The target was an Activator of Hsp90 ATPase homologue 1/2-like C-terminal domain-containing protein from Actinomycetes.

Target sequence: MSDQIPSEAPEATMDTAVRVSRQVSHPIDDVWKVLLTDEGTEALLGPGGKLGTKGQGWQADDGTHGVTRSFHAKEQIRFSWHRDQDAPATIVDLELAPVDDNTTKLEIVHDKLPVDADREWLSDRWTKALDRIADDAL

Starting nanobody, numbered sequentially rather than by an antibody scheme: EVQLVESGGGVVQPGGSLRLSCVASRIFDDYTVMAWYRQTPGNQRDWLATIFPLGQTYYADSVKGRFTVSRDNAKNTVYLQMNSLRPEDTALYYCRDKETGYWGQGTLVTVSS

Predicted structure:
């Protein structure tokens, strides 16, 4: 029996992630610089949400909150995310990749979601976050 | 599995103070978020306060100004200092490790004359 074949059939039918992406007509260096600002992180998290530094707690005006976990320059920002004070922790990655010298792909991967998470609401939320970054902060 | 043990509950007169403690069975890491809740019979647990890894705190309006949450990471412990207690603060008080979702068993606070 192969140890590399995971017995994940039941878990494979339980999608634990929401993914949204957008390309922006800006070099990756410019996108990264914006994402380090209060304006950029407020565009990402919603009004009142500011990532700060590793280990910092943040809370947006709508009660969503989390802990900033890591910054990997021009590659990824990771933070935890709670829908409200009663909700379990989830993990969000904002990933950057160059498409070419003047175009960057942004992708949000929201992982560790409970089975009953409202995935359409989350997809819409993160799509709007990427739109704010592209349209308002850049 | 994480175990959380609350202590410090008891009977106190209105206007009095109590300090609750919650000791965790795991080491608090750079991402550990702890919170306090309370519950009266027949009701849902109410969130009271949250403390983030670097010490930033948030409070429910009902306790802001009277309760203070703090943490001692070296002891894997979170505290709730409760001042100016009122009869409506009578409840079972729980701590929660918000990153793992585990709850303590609770400690009873009774405020009565």
């Amino acid at each position: 029996m192969s140890d590399q074949i995971p017995s994940e059939a039941p878990e494979a039918t339980m999608d634990t992630a929401v993914r949204v992406s957008r390309q922006v007509s800006h070099p990756i260096d410019d996108v990264w610089k914006v994402l380090l600002t209060d304006e950029g992180t407020e565009a990402l998290l919603g009004p009142g949400g500011k990532l700060g530094t590793k280990g910092q707690g943040w809370q947006a005006d709508d009660g969503t909150h989390g802990v900033t976990r890591s910054f990997h320059a021009k590659e990824q920002i990771r933070f935890s995310w709670h829908r409200d004070q009663d909700a379990p922790a989830t993990i969000v990655d904002l990933e950057l990749a160059p498409v070419d010298d003047n175009t960057t792909k942004l992708e949000i991967v929201h992982d560790k979601l409970p089975v009953d998470a409202d995935r359409e609401w989350l997809s819409d939320r993160w799509t709007k976050a990427l739109d704010r970054i592209a349209d308002d902060a850049l | 599995e994480v175990q959380l043990v609350e202590s410090g509950g008891g009977v106190v007169q209105p206007g009095g103070s109590l300090r609750l403690s919650c000791v965790a069975s795991r080491i608090f890491d750079d991402y550990t978020v702890m919170a306090w809740y309370r519950q009266t019979p027949g009701n849902q647990r109410d969130w009271l306060a949250t403390i983030f890894p670097l010490g930033q705190t948030y409070y429910a309006d009902s306790v802001k100004g009277r309760f203070t949450v703090s943490r001692d990471n070296a002891k894997n412990t979170v505290y709730l200092q409760m001042n100016s207690l009122r009869p409506e603060d009578t409840a079972l008080y729980y701590c929660r490790d918000k990153e793992t979702g585990y709850w303590g068993q609770g400690t009873l606070v009774t405020v009565s004359s």

All structures and effects on binding described here were computed, and none was tested by experiment.

## Mutant 1: position 98

The takeaway for lysine 98 to methionine, in the binder's CDR3, was that predicted binding deteriorated. Lys98 had hydrogen-bonded to the target's His65 and Gln85 and rested against His82. Met98 lost these contacts and made only a backbone hydrogen bond to the target's Ala89. Methionine has similar reach but no amino group, which this polar site probably needed. Lys98 stayed.

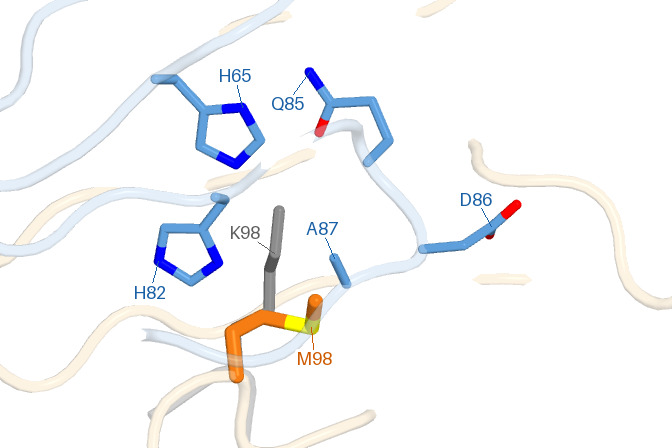
Lysine 98 to methionine near His65, His82 and Gln85, with the old side chain in gray, the new one in orange and target residues in blue. Here and below, any dashes link polar atoms that lie close in one sampled model; the text goes by what most predictions agree on, which may be fewer bonds.

## Mutant 2: positions 33, 56 and 99

Once valine 33 to isoleucine, glutamine 56 to isoleucine and glutamate 99 to tyrosine were made, the binder was expected to grip far more loosely than the best design so far. No reliable bound arrangement emerged. The binder's Val33 and Gln56 had only grazed the target, whereas Glu99 had formed a salt bridge with its Arg69 and a hydrogen bond with its His82. Losing that charge was a plausible cause, though the mutations were not separated. None was kept.

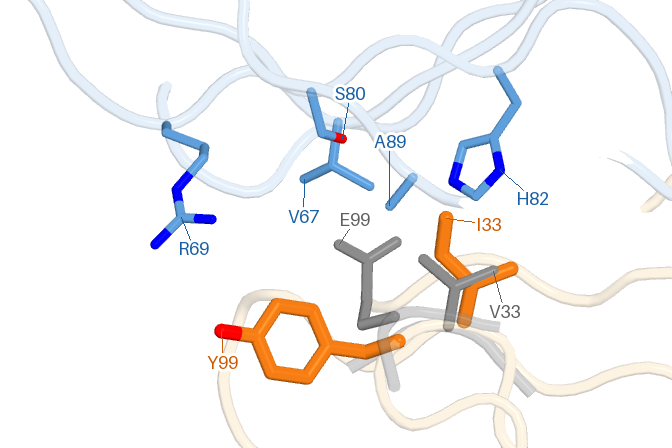
Glutamate 99 to tyrosine and valine 33 to isoleucine, with the target's Val67, Arg69, Ser80 and His82.

## Mutant 3: position 54

With the best design so far as the baseline, leucine 54 to asparagine in CDR2 sharply lowered predicted affinity. Like leucine, Asn54 lay against the target's Gly55 and Gln56, and it even added a backbone hydrogen bond to Gly55. However, the binder's Phe52 lost contact with the target's His65. A nonpolar side chain may have suited this strand better, although the contacts did not fully explain so large a drop. Leu54 remained.

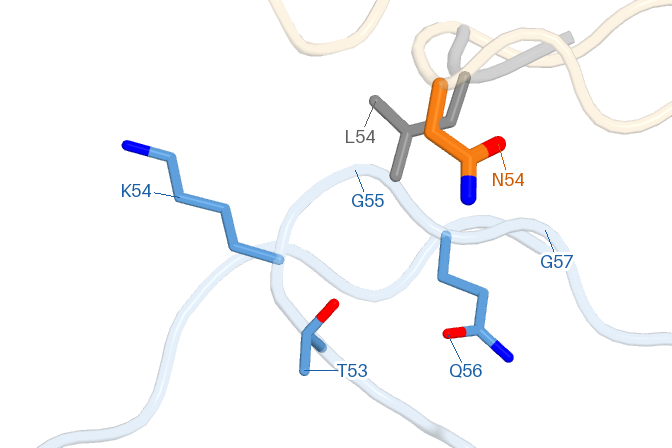
Leucine 54 to asparagine beside the target's Lys54, Gly55 and Gln56.

## Mutant 4: position 100

When it came to threonine 100 to isoleucine in CDR3, modeled binding got better. Neither residue touched the target consistently, and the differences lay elsewhere. The binder's Val33 settled against the target's Val67, Pro53 met Gly55, and Glu99 gained a hydrogen bond to Ser80, while Phe52 left His65. Isoleucine may have acted indirectly, by adjusting how the loop sat. This mutant became the best design so far.

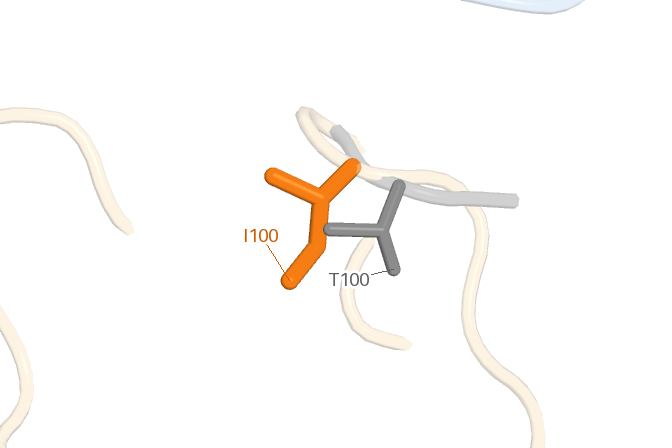
Threonine 100 to isoleucine, with no target residue close enough to be drawn.

## Mutant 5: positions 50, 54 and 58

With threonine 50 to isoleucine, leucine 54 to histidine and tyrosine 58 to phenylalanine in place, the binder was predicted to bind much more loosely. Within CDR2, Ile50 only brushed the target, as Thr50 had by then, and Phe58 preserved the contact with the target's Gln59. His54 kept the target's Gly55 but lost its Gln56. Elsewhere, the binder's Val33 left Val67, while Phe52 regained His65 and Lys98 bonded to the Gln85 backbone. A polar residue at 54 was again a suspect, without being isolated. All three mutations were dropped.

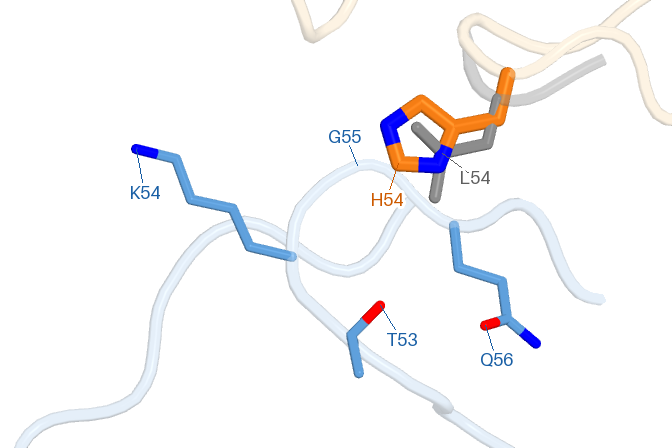
Leucine 54 to histidine near the target's Lys54, Gly55 and Gln56.

## Mutant 6: positions 52, 54 and 58

Per the model, phenylalanine 52 to glycine, leucine 54 to isoleucine and tyrosine 58 to isoleucine probably impaired recognition severely. The complex could not be placed with confidence. The original residues had covered the target's Gly55, Gln56, Gly57, Gln59 and Val67. Glycine removed the ring lying over Gly57 and Val67, which may have left a gap, but the two isoleucines could also have contributed. The mutant was set aside.

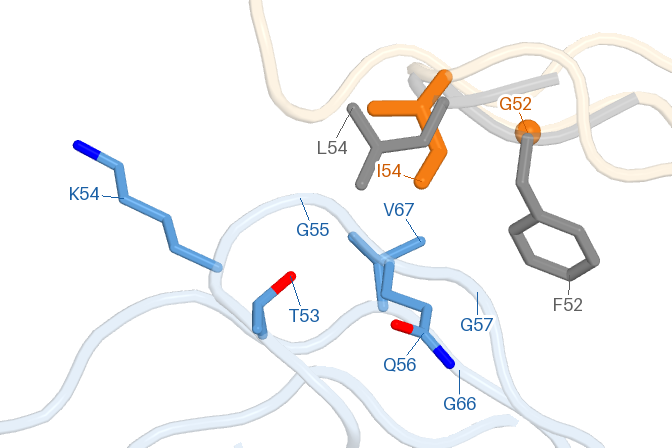
Phenylalanine 52 to glycine and leucine 54 to isoleucine, with the target's Gly55, Gln56, Gly57 and Val67.

## Mutant 7: positions 30, 58 and 98

For aspartate 30 to proline, tyrosine 58 to lysine and lysine 98 to arginine, the takeaway was a steep decline in predicted binding. No dependable complex was found. Proline could not preserve Asp30's salt bridge to the target's Lys54, and lysine replaced the ring that had met its Gln59. Arginine kept the charge at 98, but its broader tip may have fitted poorly among the target's His65, His82 and Gln85. Any of these could have mattered, and none was carried forward.

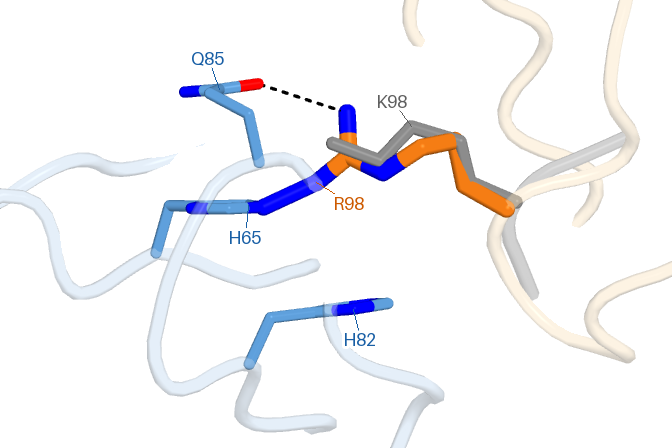
Lysine 98 to arginine among the target's His65, His82 and Gln85.

## Mutant 8: positions 31, 52 and 54

Once tyrosine 31 to tryptophan, phenylalanine 52 to leucine and leucine 54 to methionine were made, the expected grip was far looser than that of the best design so far. The binding geometry became uncertain. Tyr31, in CDR1, had lain against the target's Lys54 and Arg69, where tryptophan might have been too bulky. Leu52 and Met54 stayed hydrophobic but changed the shape facing the target's Gly55 to Gly57 stretch. The cause remained unresolved, and the mutant was discarded.

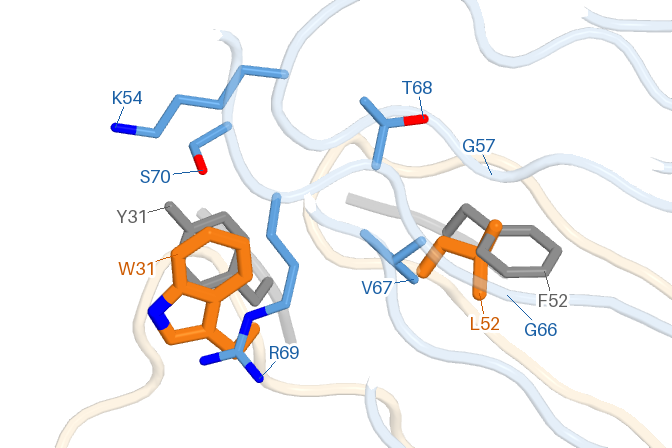
Tyrosine 31 to tryptophan and phenylalanine 52 to leucine, with the target's Lys54, Gly57, Val67 and Arg69.

## Mutant 9: position 31

Against the best design so far, tyrosine 31 to phenylalanine kept predicted affinity near baseline. Phe31 lost tyrosine's hydrogen bond to the backbone of the target's Arg69, but still leaned on Lys54 and Arg69 and also reached Val67. The hydroxyl therefore seemed dispensable. With no clear gain, Tyr31 was retained.

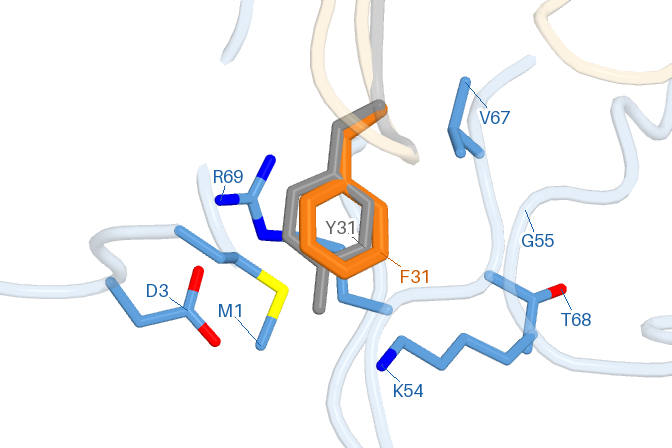
Tyrosine 31 to phenylalanine beside the target's Lys54, Val67 and Arg69.

## Mutant 10: positions 31, 52 and 53

As for tyrosine 31 to tryptophan, phenylalanine 52 to asparagine and proline 53 to aspartate, computed binding got much worse. The binder found no convincing position on the target. Phe52 and Pro53 had covered the target's Gly55, Gly57 and Val67, a patch with little to offer polar or charged side chains. That mismatch was a reasonable explanation, though Trp31 could have shared the blame. The mutations were not kept.

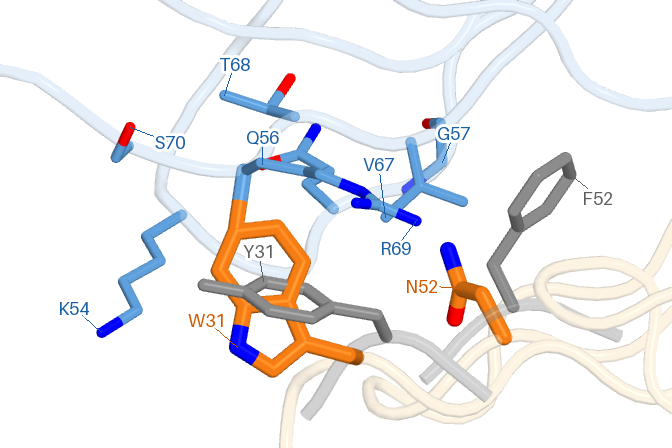
Tyrosine 31 to tryptophan and phenylalanine 52 to asparagine, with the target's Lys54, Gly57, Val67 and Arg69.

## Mutant 11: position 58

With tyrosine 58 to valine in place, the binder was predicted to bind about as before. Tyr58 had rested on the target's Gln59, whereas the shorter Val58 only skimmed Gln59 and Gln85. The ring apparently contributed little, which made position 58 a less likely source of the earlier combined losses. The best design so far was unchanged.

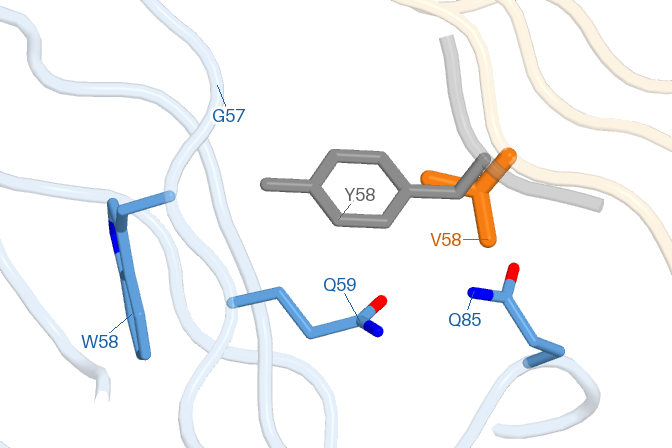
Tyrosine 58 to valine near the target's Gln59 and Gln85.

## Mutant 12: position 52

Per the model, phenylalanine 52 to tyrosine probably enhanced recognition of the target. Tyr52 covered the target's Gly57 and Val67 just as Phe52 had. Glycine's lack of a side chain lets a flat ring lie close to the strand, and tyrosine preserved that fit. No new hydrogen bond appeared, so the contacts did not explain the benefit of the hydroxyl. Tyr52 joined Ile100 in the best design so far.

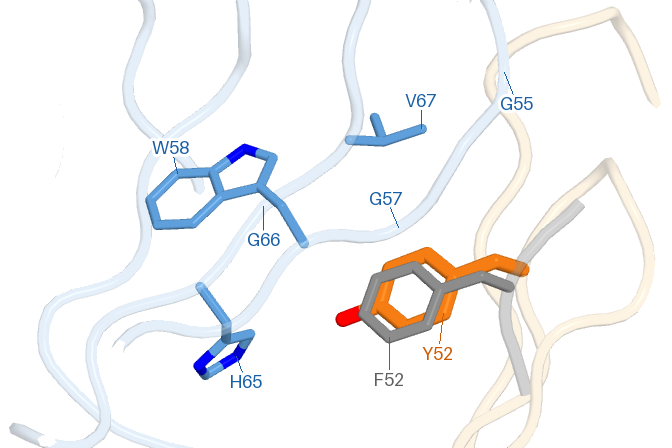
Phenylalanine 52 to tyrosine beside the target's Gly57, His65 and Val67.

## Mutant 13: position 99

The takeaway for glutamate 99 to leucine was that predicted binding deteriorated greatly. Glu99 had paired with the target's Arg69, hydrogen-bonded to Ser80 and His82, and lain against Val67. Leu99 made only glancing contact with Arg69, Ser80 and Ala89. This single mutation suggested that the site needed the carboxylate, in keeping with the earlier loss in the mutant containing Tyr99. Glu99 stayed.

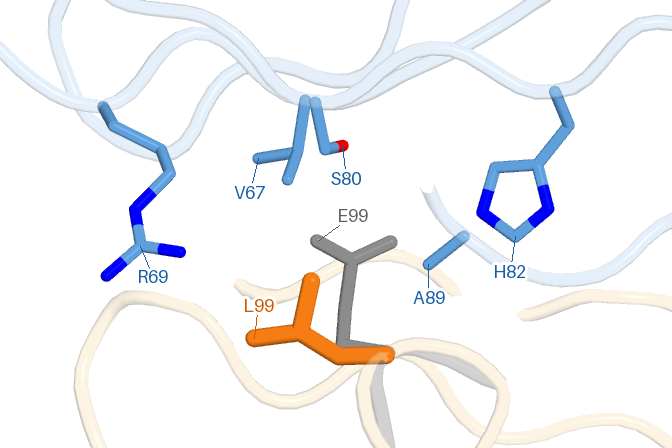
Glutamate 99 to leucine among the target's Val67, Arg69, Ser80 and His82.

## Mutant 14: position 31

Once tyrosine 31 to glutamate was made, the binder was expected to grip about as tightly as the best design so far. Glu31 gave up the contact with the target's Lys54 and the hydrogen bond to the Arg69 backbone, but stayed against Arg69 and formed a salt bridge with it. Charge pairing seemed to compensate for the missing ring. The mutation was not carried forward.

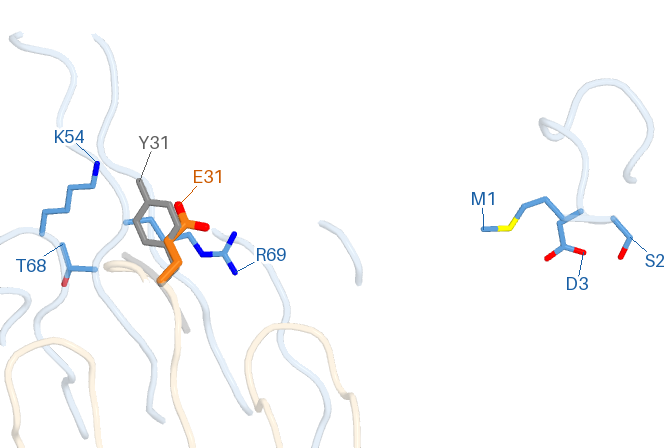
Tyrosine 31 to glutamate near the target's Lys54 and Arg69.

## Mutant 15: positions 31, 58 and 101

Relative to the best design so far, tyrosine 31 to phenylalanine, tyrosine 58 to asparagine and glycine 101 to aspartate raised predicted affinity. Phe31 stayed against the target's Lys54 and Arg69 without the backbone hydrogen bond. Asn58 replaced ring packing with a hydrogen bond to the target's Gln59, a natural pairing of amides. Asp101 lightly touched the target's Pro88, where Gly101 had made no lasting contact.

Elsewhere, the binder's Gln56 shifted from the target's Gln56 to Gly57, and Arg96 gained a hydrogen bond to the Gln85 backbone. Phe31 alone had been neutral in an earlier design, hinting at a role for the other two mutations, but neither was tested separately. All three were kept.

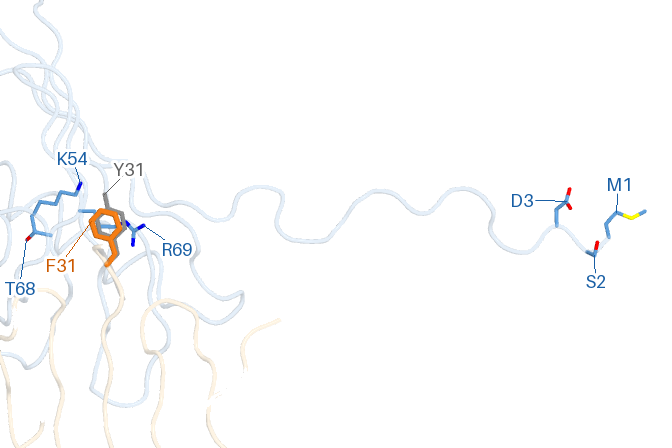
Tyrosine 31 to phenylalanine, with the target's Lys54, Thr68 and Arg69.

## What the target wanted from a binder

The best design overall carried Phe31, Tyr52, Asn58, Ile100 and Asp101. Its interface was modeled with confidence, and it was predicted to bind far better than the starting nanobody.

Final sequence: EVQLVESGGGVVQPGGSLRLSCVASRIFDDFTVMAWYRQTPGNQRDWLATIYPLGQTNYADSVKGRFTVSRDNAKNTVYLQMNSLRPEDTALYYCRDKEIDYWGQGTLVTVSS

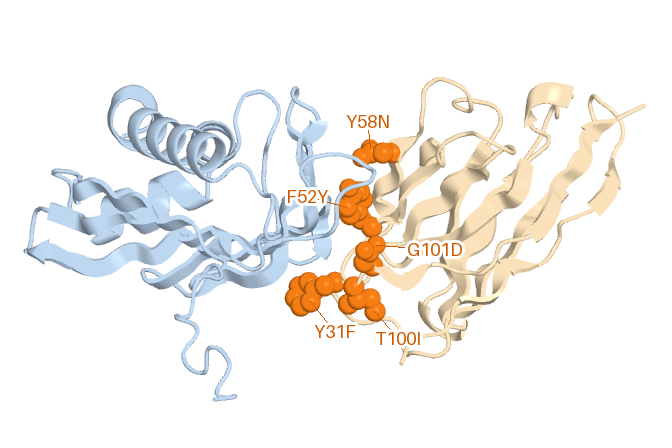
The whole final complex, with the target in pale blue, the binder in pale orange and side chains that differ from the start as orange spheres.

The predictions favored two charged residues in CDR3: Lys98 for the target's His65, His82 and Gln85, and Glu99 for its Arg69, Ser80 and His82. In CDR2, they favored an aromatic ring at 52, preferably tyrosine, with Pro53 and Leu54 covering the target's Gly55, Gly57 and Val67. The binder's Asp30 paired with the target's Lys54, while Arg96 and the framework residues Tyr37 and Trp47 held the loop around its Gln85, although none of these was varied alone.

Positions 31 and 58 were more forgiving, with tyrosine, phenylalanine or glutamate tolerated at 31, and tyrosine, valine or, in combination, asparagine at 58. Isoleucine was favored at 100 despite making no steady contact. The predictions argued against hydrophobic replacements at 98 or 99 and a polar residue at 54. Less certainly, since it was only tried alongside other mutations, they also argued against removing the ring at 52.